# Reading a nanobody interface on a Devosia CENP-V/GFA protein

The surface this nanobody covers is a patchwork of strands, helices and loops, where arginines and glutamates lie among aromatic and aliphatic side chains. It belongs to a CENP-V/GFA domain-containing protein from an unclassified Devosia.

Target sequence: MADKSATRTARCACGQLRIELRGEPIRTYACACRECQRITGSAFAYRAMFEASAVVARNGSTLSWHRSEGPGRWIEHVRCPDCGTLVYQQGEALGDRISVSAGCFGDQAFPAPVMLYFASRKHHWLNLSVPVTG

Starting nanobody: QVQLVESGGGLVQAGASLRLSCAASGSNEDTIIVEMGWYRQAPGKQRELVAAIDVNFDTKNYADSVKGRFTISRDRAKNMVYLQMNSLKPEDTAVYYCNFELLEDYIFSLSWGQGTQVTVSS

Modelled complex:
Amino acid sequence: MADKSATRTARCACGQLRIELRGEPIRTYACACRECQRITGSAFAYRAMFEASAVVARNGSTLSWHRSEGPGRWIEHVRCPDCGTLVYQQGEALGDRISVSAGCFGDQAFPAPVMLYFASRKHHWLNLSVPVTG
Amino acid sequence: QVQLVESGGGLVQAGASLRLSCAASGSNEDTIIVEMGWYRQAPGKQRELVAAIDVNFDTKNYADSVKGRFTISRDRAKNMVYLQMNSLKPEDTAVYYCNFELLEDYIFSLSWGQGTQVTVSS
């Protein structure tokens, strides 16, 4: 049984930008869409979705990029201004949710993705031991 | 933009059945449907989950108040979701909303229908 009082800290590579969250994520996922590849500079994104109310603390300076996803829908990509690490996403498009770069927890035991989304767009050499769709 | 349209609401007597339908339009290859569901809101109350189905694992979740009476189902080919409501009670009176959770490109988001009224008279 997960310890709902337990917290985890996600941090950028240099450590100055940190976000601390309580409890388990709503969903841990991977996504191979082209935008996720570009935004991460990688073959896929590995993220954990939390309720915004799970955030216990935010520390450090941020660099934000606001991207519009249509009328009344925008998303903020939050990076460390010093090292550039993308640590989390939030904003109107996600509602009361926050999506955290799961690699920023630095924990090899962090929950595996329940799904790889947009698998039809992945590099042919990428295989994850998780269900795929899209 | 994904648009949801509910149908099948109405006025019925206690003990009757209704079937609600929800049709999605405007989806494309950049949209994955993650979850389909029904919520309801009675006057003066908060919106509550009635039933949901995880599209990828086909697992269903029901509010305790409707278990055994309501059944959620979907048509995979048509992006349709249904709510079969049997043994209706006056306390089931509410506006029923269709809800889809979507992954549009890289963002999870929620899409809601405008709602359909269900009224159950004693």
């Amino acid at each position: 049984m997960a310890d709902k009082s337990a917290t985890r800290t996600a941090r950028c590579a240099c450590g100055q930008l940190r976000i601390e969250l309580r409890g388990e994520p709503i969903r841990t996922y991977a996504c191979a869409c082209r935008e996720c590849q570009r935004i991460t500079g990688s073959a896929f994104a590995y993220r954990a979705m939390f309720e915004a109310s799970a955030v216990v603390a935010r520390n450090g300076s941020t660099l934000s990029w606001h991207r519009s996803e249509g009328p009344g829908r925008w998303i903020e990509h939050v990076r460390c201004p010093d090292c550039g690490t993308l640590v989390y996403q939030q904003g109107e498009a996600l509602g009361d949710r926050i999506s955290v770069s799961a690699g920023c927890f630095g924990d090899q035991a962090f929950p595996a993705p329940v799904m790889l989304y947009f698998a039809s767009r992945k590099h042919h050499w990428l295989n994850l031991s998780v269900p795929v769709t899209g | 933009q994904v648009q949801l349209v509910e149908s099948g609401g109405g006025l019925v007597q206690a003990g009757a059945s209704l079937r609600l339908s929800c049709a999605a339009s405007g989806s494309n290859e950049d949209t994955i449907i993650v979850e389909m569901g029904w919520y309801r809101q009675a006057p003066g109350k908060q919106r509550e989950l009635v039933a949901a189905i995880d599209v990828n694992f086909d697992t269903k979740n029901y509010a305790d108040s409707v278990k055994g009476r309501f059944t959620i189902s979907r048509d995979r080919a048509k992006n349709m979701v249904y709510l079969q409501m049997n043994s209706l009670k006056p306390e089931d009176t509410a506006v029923y909303y269709c809800n889809f959770e979507l992954l549009e490109d890289y963002i999870f988001s929620l899409s809601w229908g405008q709602g359909t009224q269900v009224t159950v008279s004693s």

All structures and binding effects here are computed and would need experiments to confirm them. Numbering runs sequentially along each chain, without an antibody scheme. Changes are always in the binder, and each variant is compared with the working design, the best so far.

## 1. Positions 106 and 109

Changing Y to Q at position 106 and S to G at position 109, both in CDR3, is predicted to be neutral. Tyrosine packs broadly and hydrogen-bonds to target R67 and E69, while glutamine bonds instead to target R47, H77 and Q89, which may compensate. Glycine gives up serine's hydrogen bond to target R73. Neither change is kept.

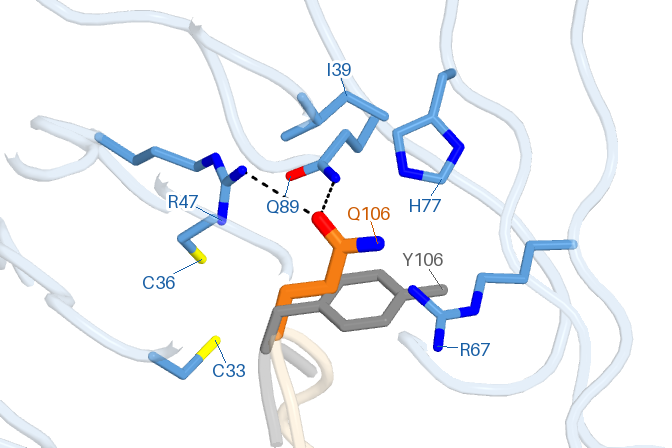
Y to Q at position 106 near target R47, H77 and Q89, with the old side chain gray, the new one orange and target residues blue. Here and below, any dashes link polar atoms that lie close in one sampled model; the text follows the consensus of the predictions, so the two can differ.

## 2. Positions 30 and 108

With D to G at position 30 in CDR1 and F to Y at position 108 in CDR3, the variant scores about level. Glycine forfeits a salt bridge to target R121. Tyrosine still lies against target Y29 and M49 and adds a hydrogen bond to R27. Gain and loss may cancel, and the working design stands.

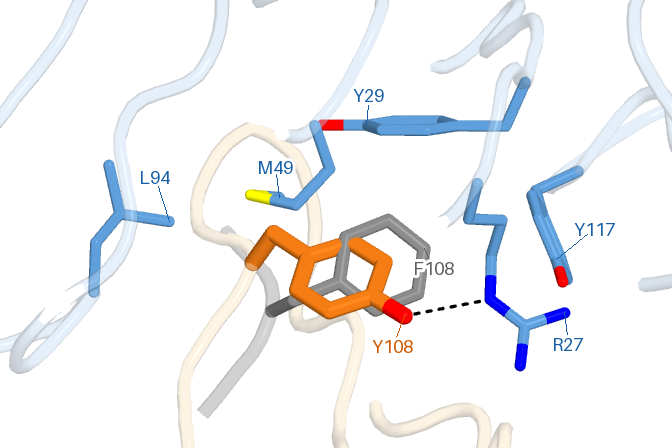
F to Y at position 108, with target R27, Y29 and M49.

## 3. Positions 34 and 101

V to D at position 34 in CDR1, with E to P at position 101 in CDR3, is predicted to be strongly deleterious. Valine only grazes the target, but glutamate forms salt bridges with target R27 and R97. Proline removes that charge and restricts the backbone. No reliable binding arrangement emerges, so the cause remains uncertain.

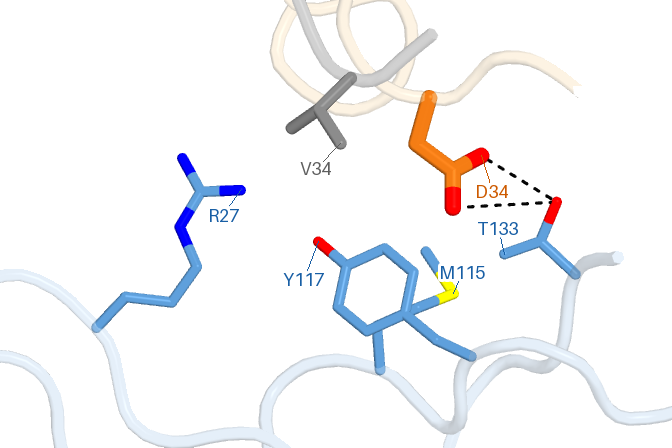
V to D at position 34, with target R27, M115 and Y117.

## 4. Positions 32 and 101

This variant, I to W at position 32 in CDR1 and E to A at position 101, scores below the working design and also lacks a dependable pose. Tryptophan may be too bulky for isoleucine's place against target Y117, F118 and T133. The glutamate's charge is again missing, though neither variant tests that loss alone.

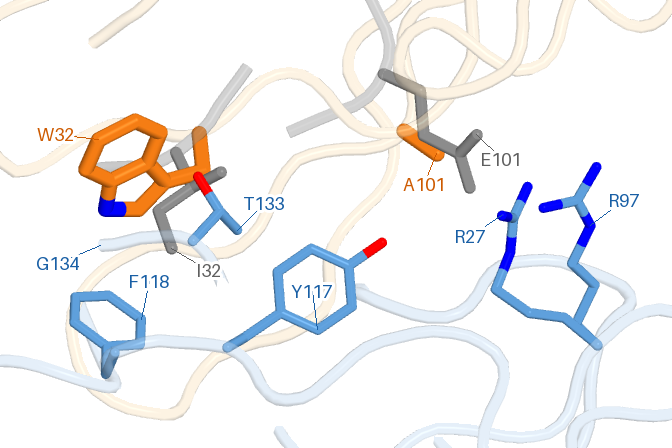
I to W at position 32 and E to A at position 101, with target R27, R97, Y117 and F118.

## 5. Positions 104 and 108

Two CDR3 changes, E to D at position 104 and F to V at position 108, are predicted to diminish binding. Aspartate preserves the salt bridge to target R73. Valine retains target Y29 and M49 and picks up L94, but loses R27 and Y117, suggesting that a ring fills this site better.

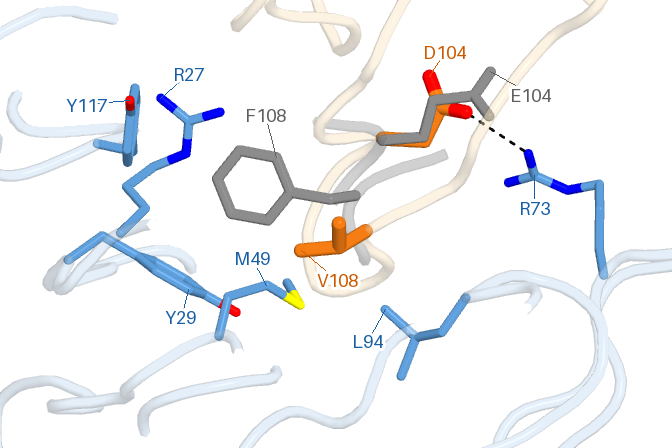
E to D at position 104 and F to V at position 108, with target R27, Y29, M49 and R73.

## 6. Positions 108 and 109

Pairing F to Y at position 108 with S to T at position 109 is predicted to be beneficial, and both changes enter the working design. Tyrosine hydrogen-bonds to target R27, which trades binder E101 for binder E35 and D54 as salt-bridge partners. Threonine loses the hydrogen bond to target R73. Variant 2 rearranges similarly without a gain, so either keeping binder D30 or adding threonine may make the difference.

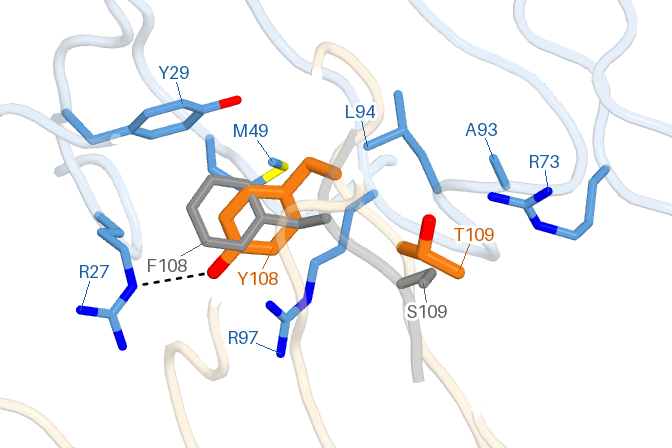
F to Y at position 108 and S to T at position 109, with target R27, Y29, R73 and A93.

## 7. Positions 105 and 106

Predicted binding falls with D to W at position 105 and Y to N at position 106. In the working design, aspartate pairs with target R121, whereas tryptophan makes only glancing contacts. Asparagine stays near target E35 and I39 but appears too short to reach R67 and E69.

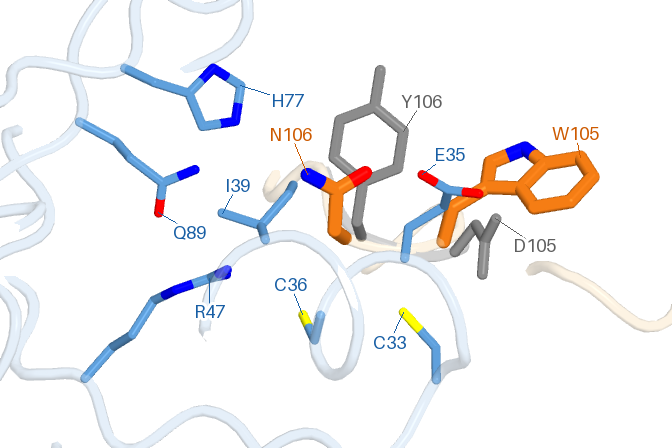
D to W at position 105 and Y to N at position 106, with target C33, E35, I39 and R47.

## 8. Positions 56 and 105

N to D at position 56 in CDR2 and D to G at position 105 are together predicted to boost binding, and both carry forward. Asparagine simply rests on target M115. Aspartate adds a salt bridge to target R27 and a hydrogen bond to Y117. These plausibly outweigh the lost bridge from position 105 to target R121 and binder Y108's lost hydrogen bond.

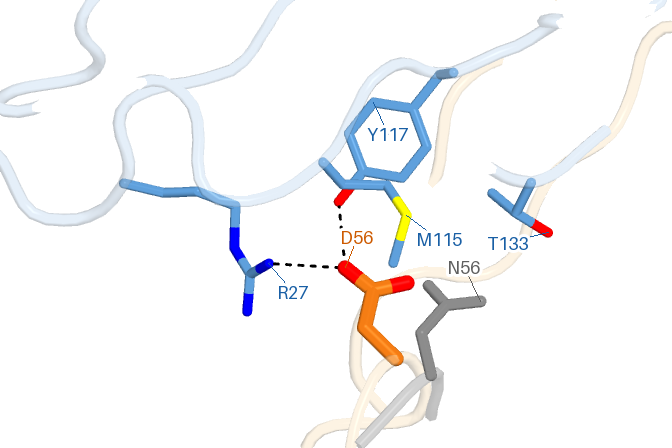
N to D at position 56, with target R27, M115 and Y117.

## 9. Positions 108 and 109

Restoring the starting residues, Y to F at position 108 and T to S at position 109, scores far below the working design. Tyrosine packs against target R27, Y29 and M49, and threonine by now hydrogen-bonds to the backbone of target A93. Their replacements yield no trustworthy pose, and the contacts do not explain so large a drop.

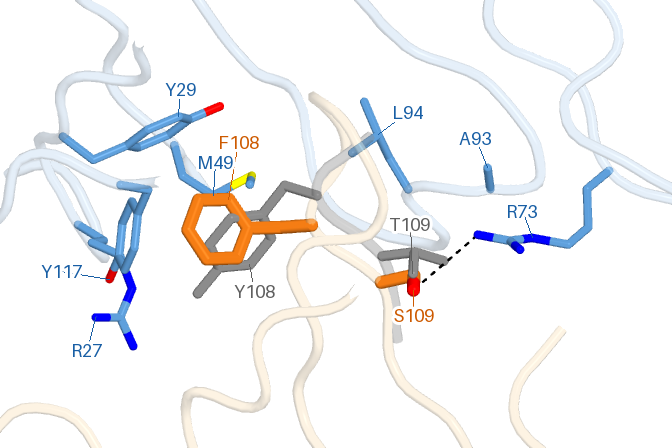
Y to F at position 108 and T to S at position 109, with target R27, Y29, M49 and A93.

## 10. Positions 56 and 103

The combination of D to G at position 56 and L to I at position 103 in CDR3 is predicted to be deleterious. Isoleucine keeps leucine's contacts with target Y117 and F118 and adds Y29. Glycine surrenders aspartate's bonds to target R27 and Y117, the likelier source of the decline.

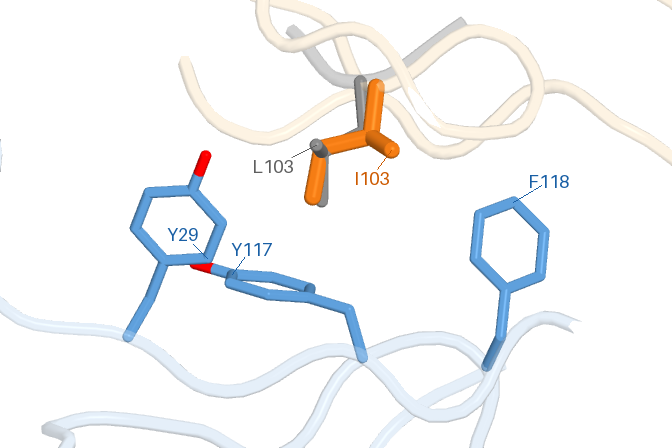
L to I at position 103, with target Y29, Y117 and F118.

## 11. Positions 35 and 110

With E to T at position 35 in CDR1 and L to K at position 110 in CDR3, the variant scores above the working design and replaces it. Position 35 has no lasting target contact before or after. Lysine packs against target R97 as leucine does and adds a salt bridge to target D96, which may outweigh repulsion from the arginine.

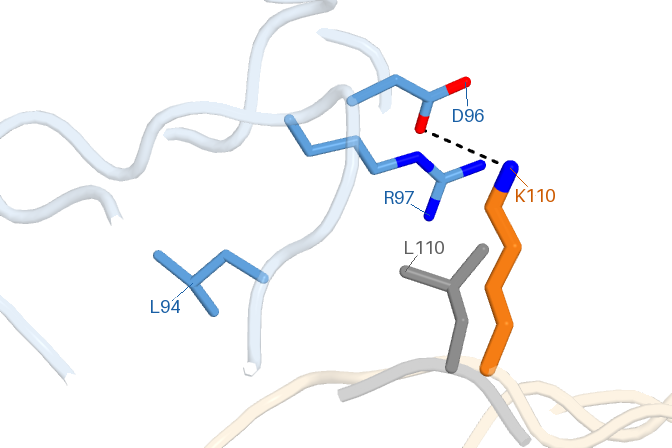
L to K at position 110, with target L94, D96 and R97.

## 12. Positions 108 and 109

Y to F at position 108, with T to G at position 109, is predicted to be beneficial, and both are adopted. Phenylalanine covers the same target residues as tyrosine, while glycine drops the bond to target A93. Binder Y106 regains hydrogen bonds to target R47 and R67 that lapse in variant 11, perhaps because the loop settles differently. Position 108 changes just as in variant 9, so its partner change or the surrounding design evidently matters.

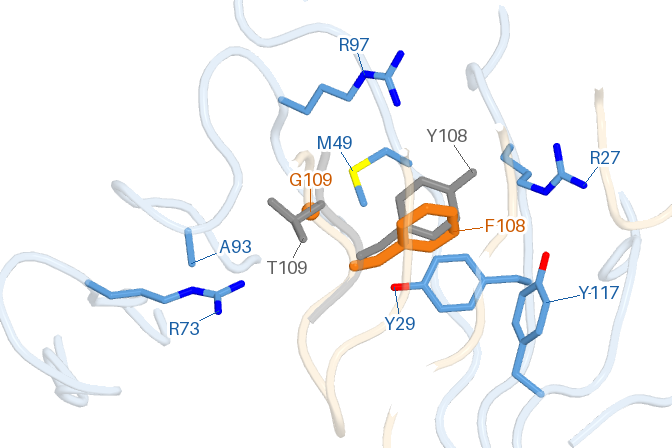
Y to F at position 108 and T to G at position 109, with target R27, Y29, M49 and A93.

## 13. Positions 106 and 109

Changing Y to S at position 106 and G to T at position 109 is predicted to diminish binding sharply. Serine hydrogen-bonds to target E35 but abandons I39, R67, E69, I75 and H77. Threonine, like glycine, hardly meets the target and serves in earlier working designs, so suspicion falls on the missing tyrosine.

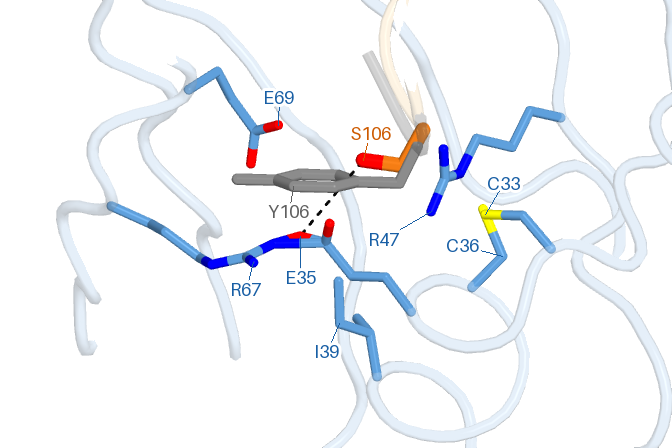
Y to S at position 106, with target E35, I39, R67 and E69.

## 14. Positions 103 and 106

A large predicted loss follows L to N at position 103 and Y to F at position 106. Asparagine puts a polar amide in leucine's place against target Y117 and F118. Phenylalanine still touches target R67, E69 and I75 but has no hydroxyl for hydrogen bonding. Either change could be responsible.

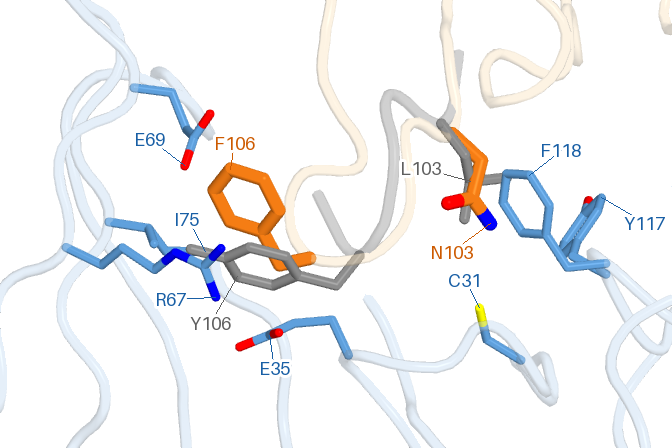
L to N at position 103 and Y to F at position 106, with target R67, E69, Y117 and F118.

## 15. Positions 31 and 106

T to S at position 31 in CDR1, with Y to G at position 106, scores far below the working design. Threonine and serine both merely brush target F118. Glycine makes backbone hydrogen bonds to target Y29 and R47, but losing all of tyrosine's side-chain contacts probably dominates.

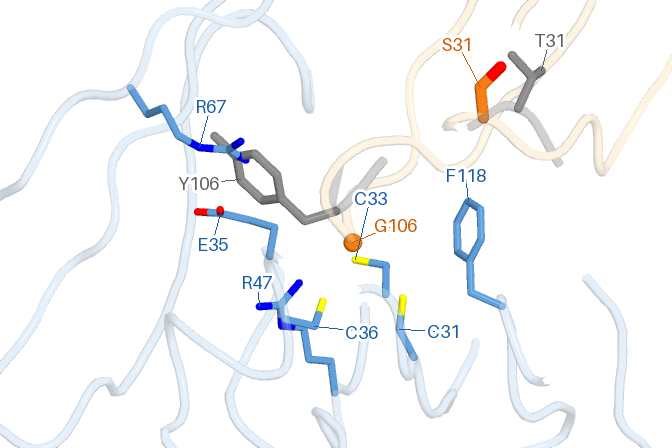
T to S at position 31 and Y to G at position 106, with target E35, R47, R67 and F118.

## What this target wants

Variant 12 is the best overall, scoring far above the start with a confidently predicted interface. It differs from the start at binder T35, D56, G105, G109 and K110.

Final nanobody: QVQLVESGGGLVQAGASLRLSCAASGSNEDTIIVTMGWYRQAPGKQRELVAAIDVDFDTKNYADSVKGRFTISRDRAKNMVYLQMNSLKPEDTAVYYCNFELLEGYIFGKSWGQGTQVTVSS

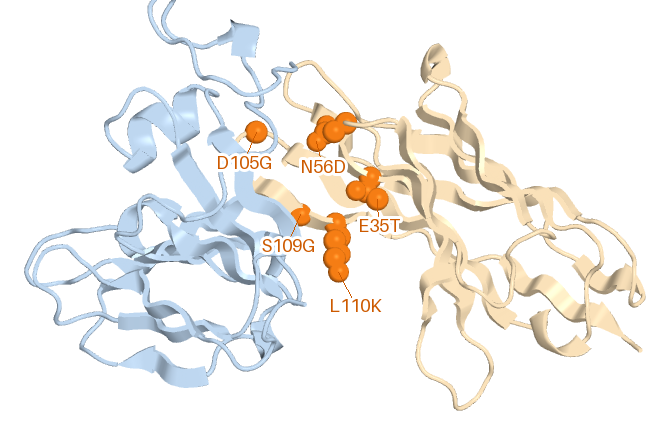
The final complex, with the target pale blue, the binder pale orange and side chains that differ from the start as orange spheres.

The predictions favor a long side chain with a polar tip at binder position 106. Tyrosine reaches target R67 and E69, and glutamine is the only replacement seen in a variant that holds level. They also favor an aromatic ring at 108 against target Y29 and M49, and aliphatic residues at 32 and 103 against target Y117 and F118.

Around this packing, the modelled charges complement the target: binder D54 and D56 meet R27, E101 meets R97, E104 meets R73, D30 meets R121, and K110 meets D96. Glycine is accommodated at binder positions 105 and 109.

Because changes come in pairs, individual effects remain inferences. Still, the predictions argue against shortening 106 or removing its hydrogen-bonding tip, losing the ring at 108, adding bulk at 32, making 103 polar, or stripping the acid from 56 or 101.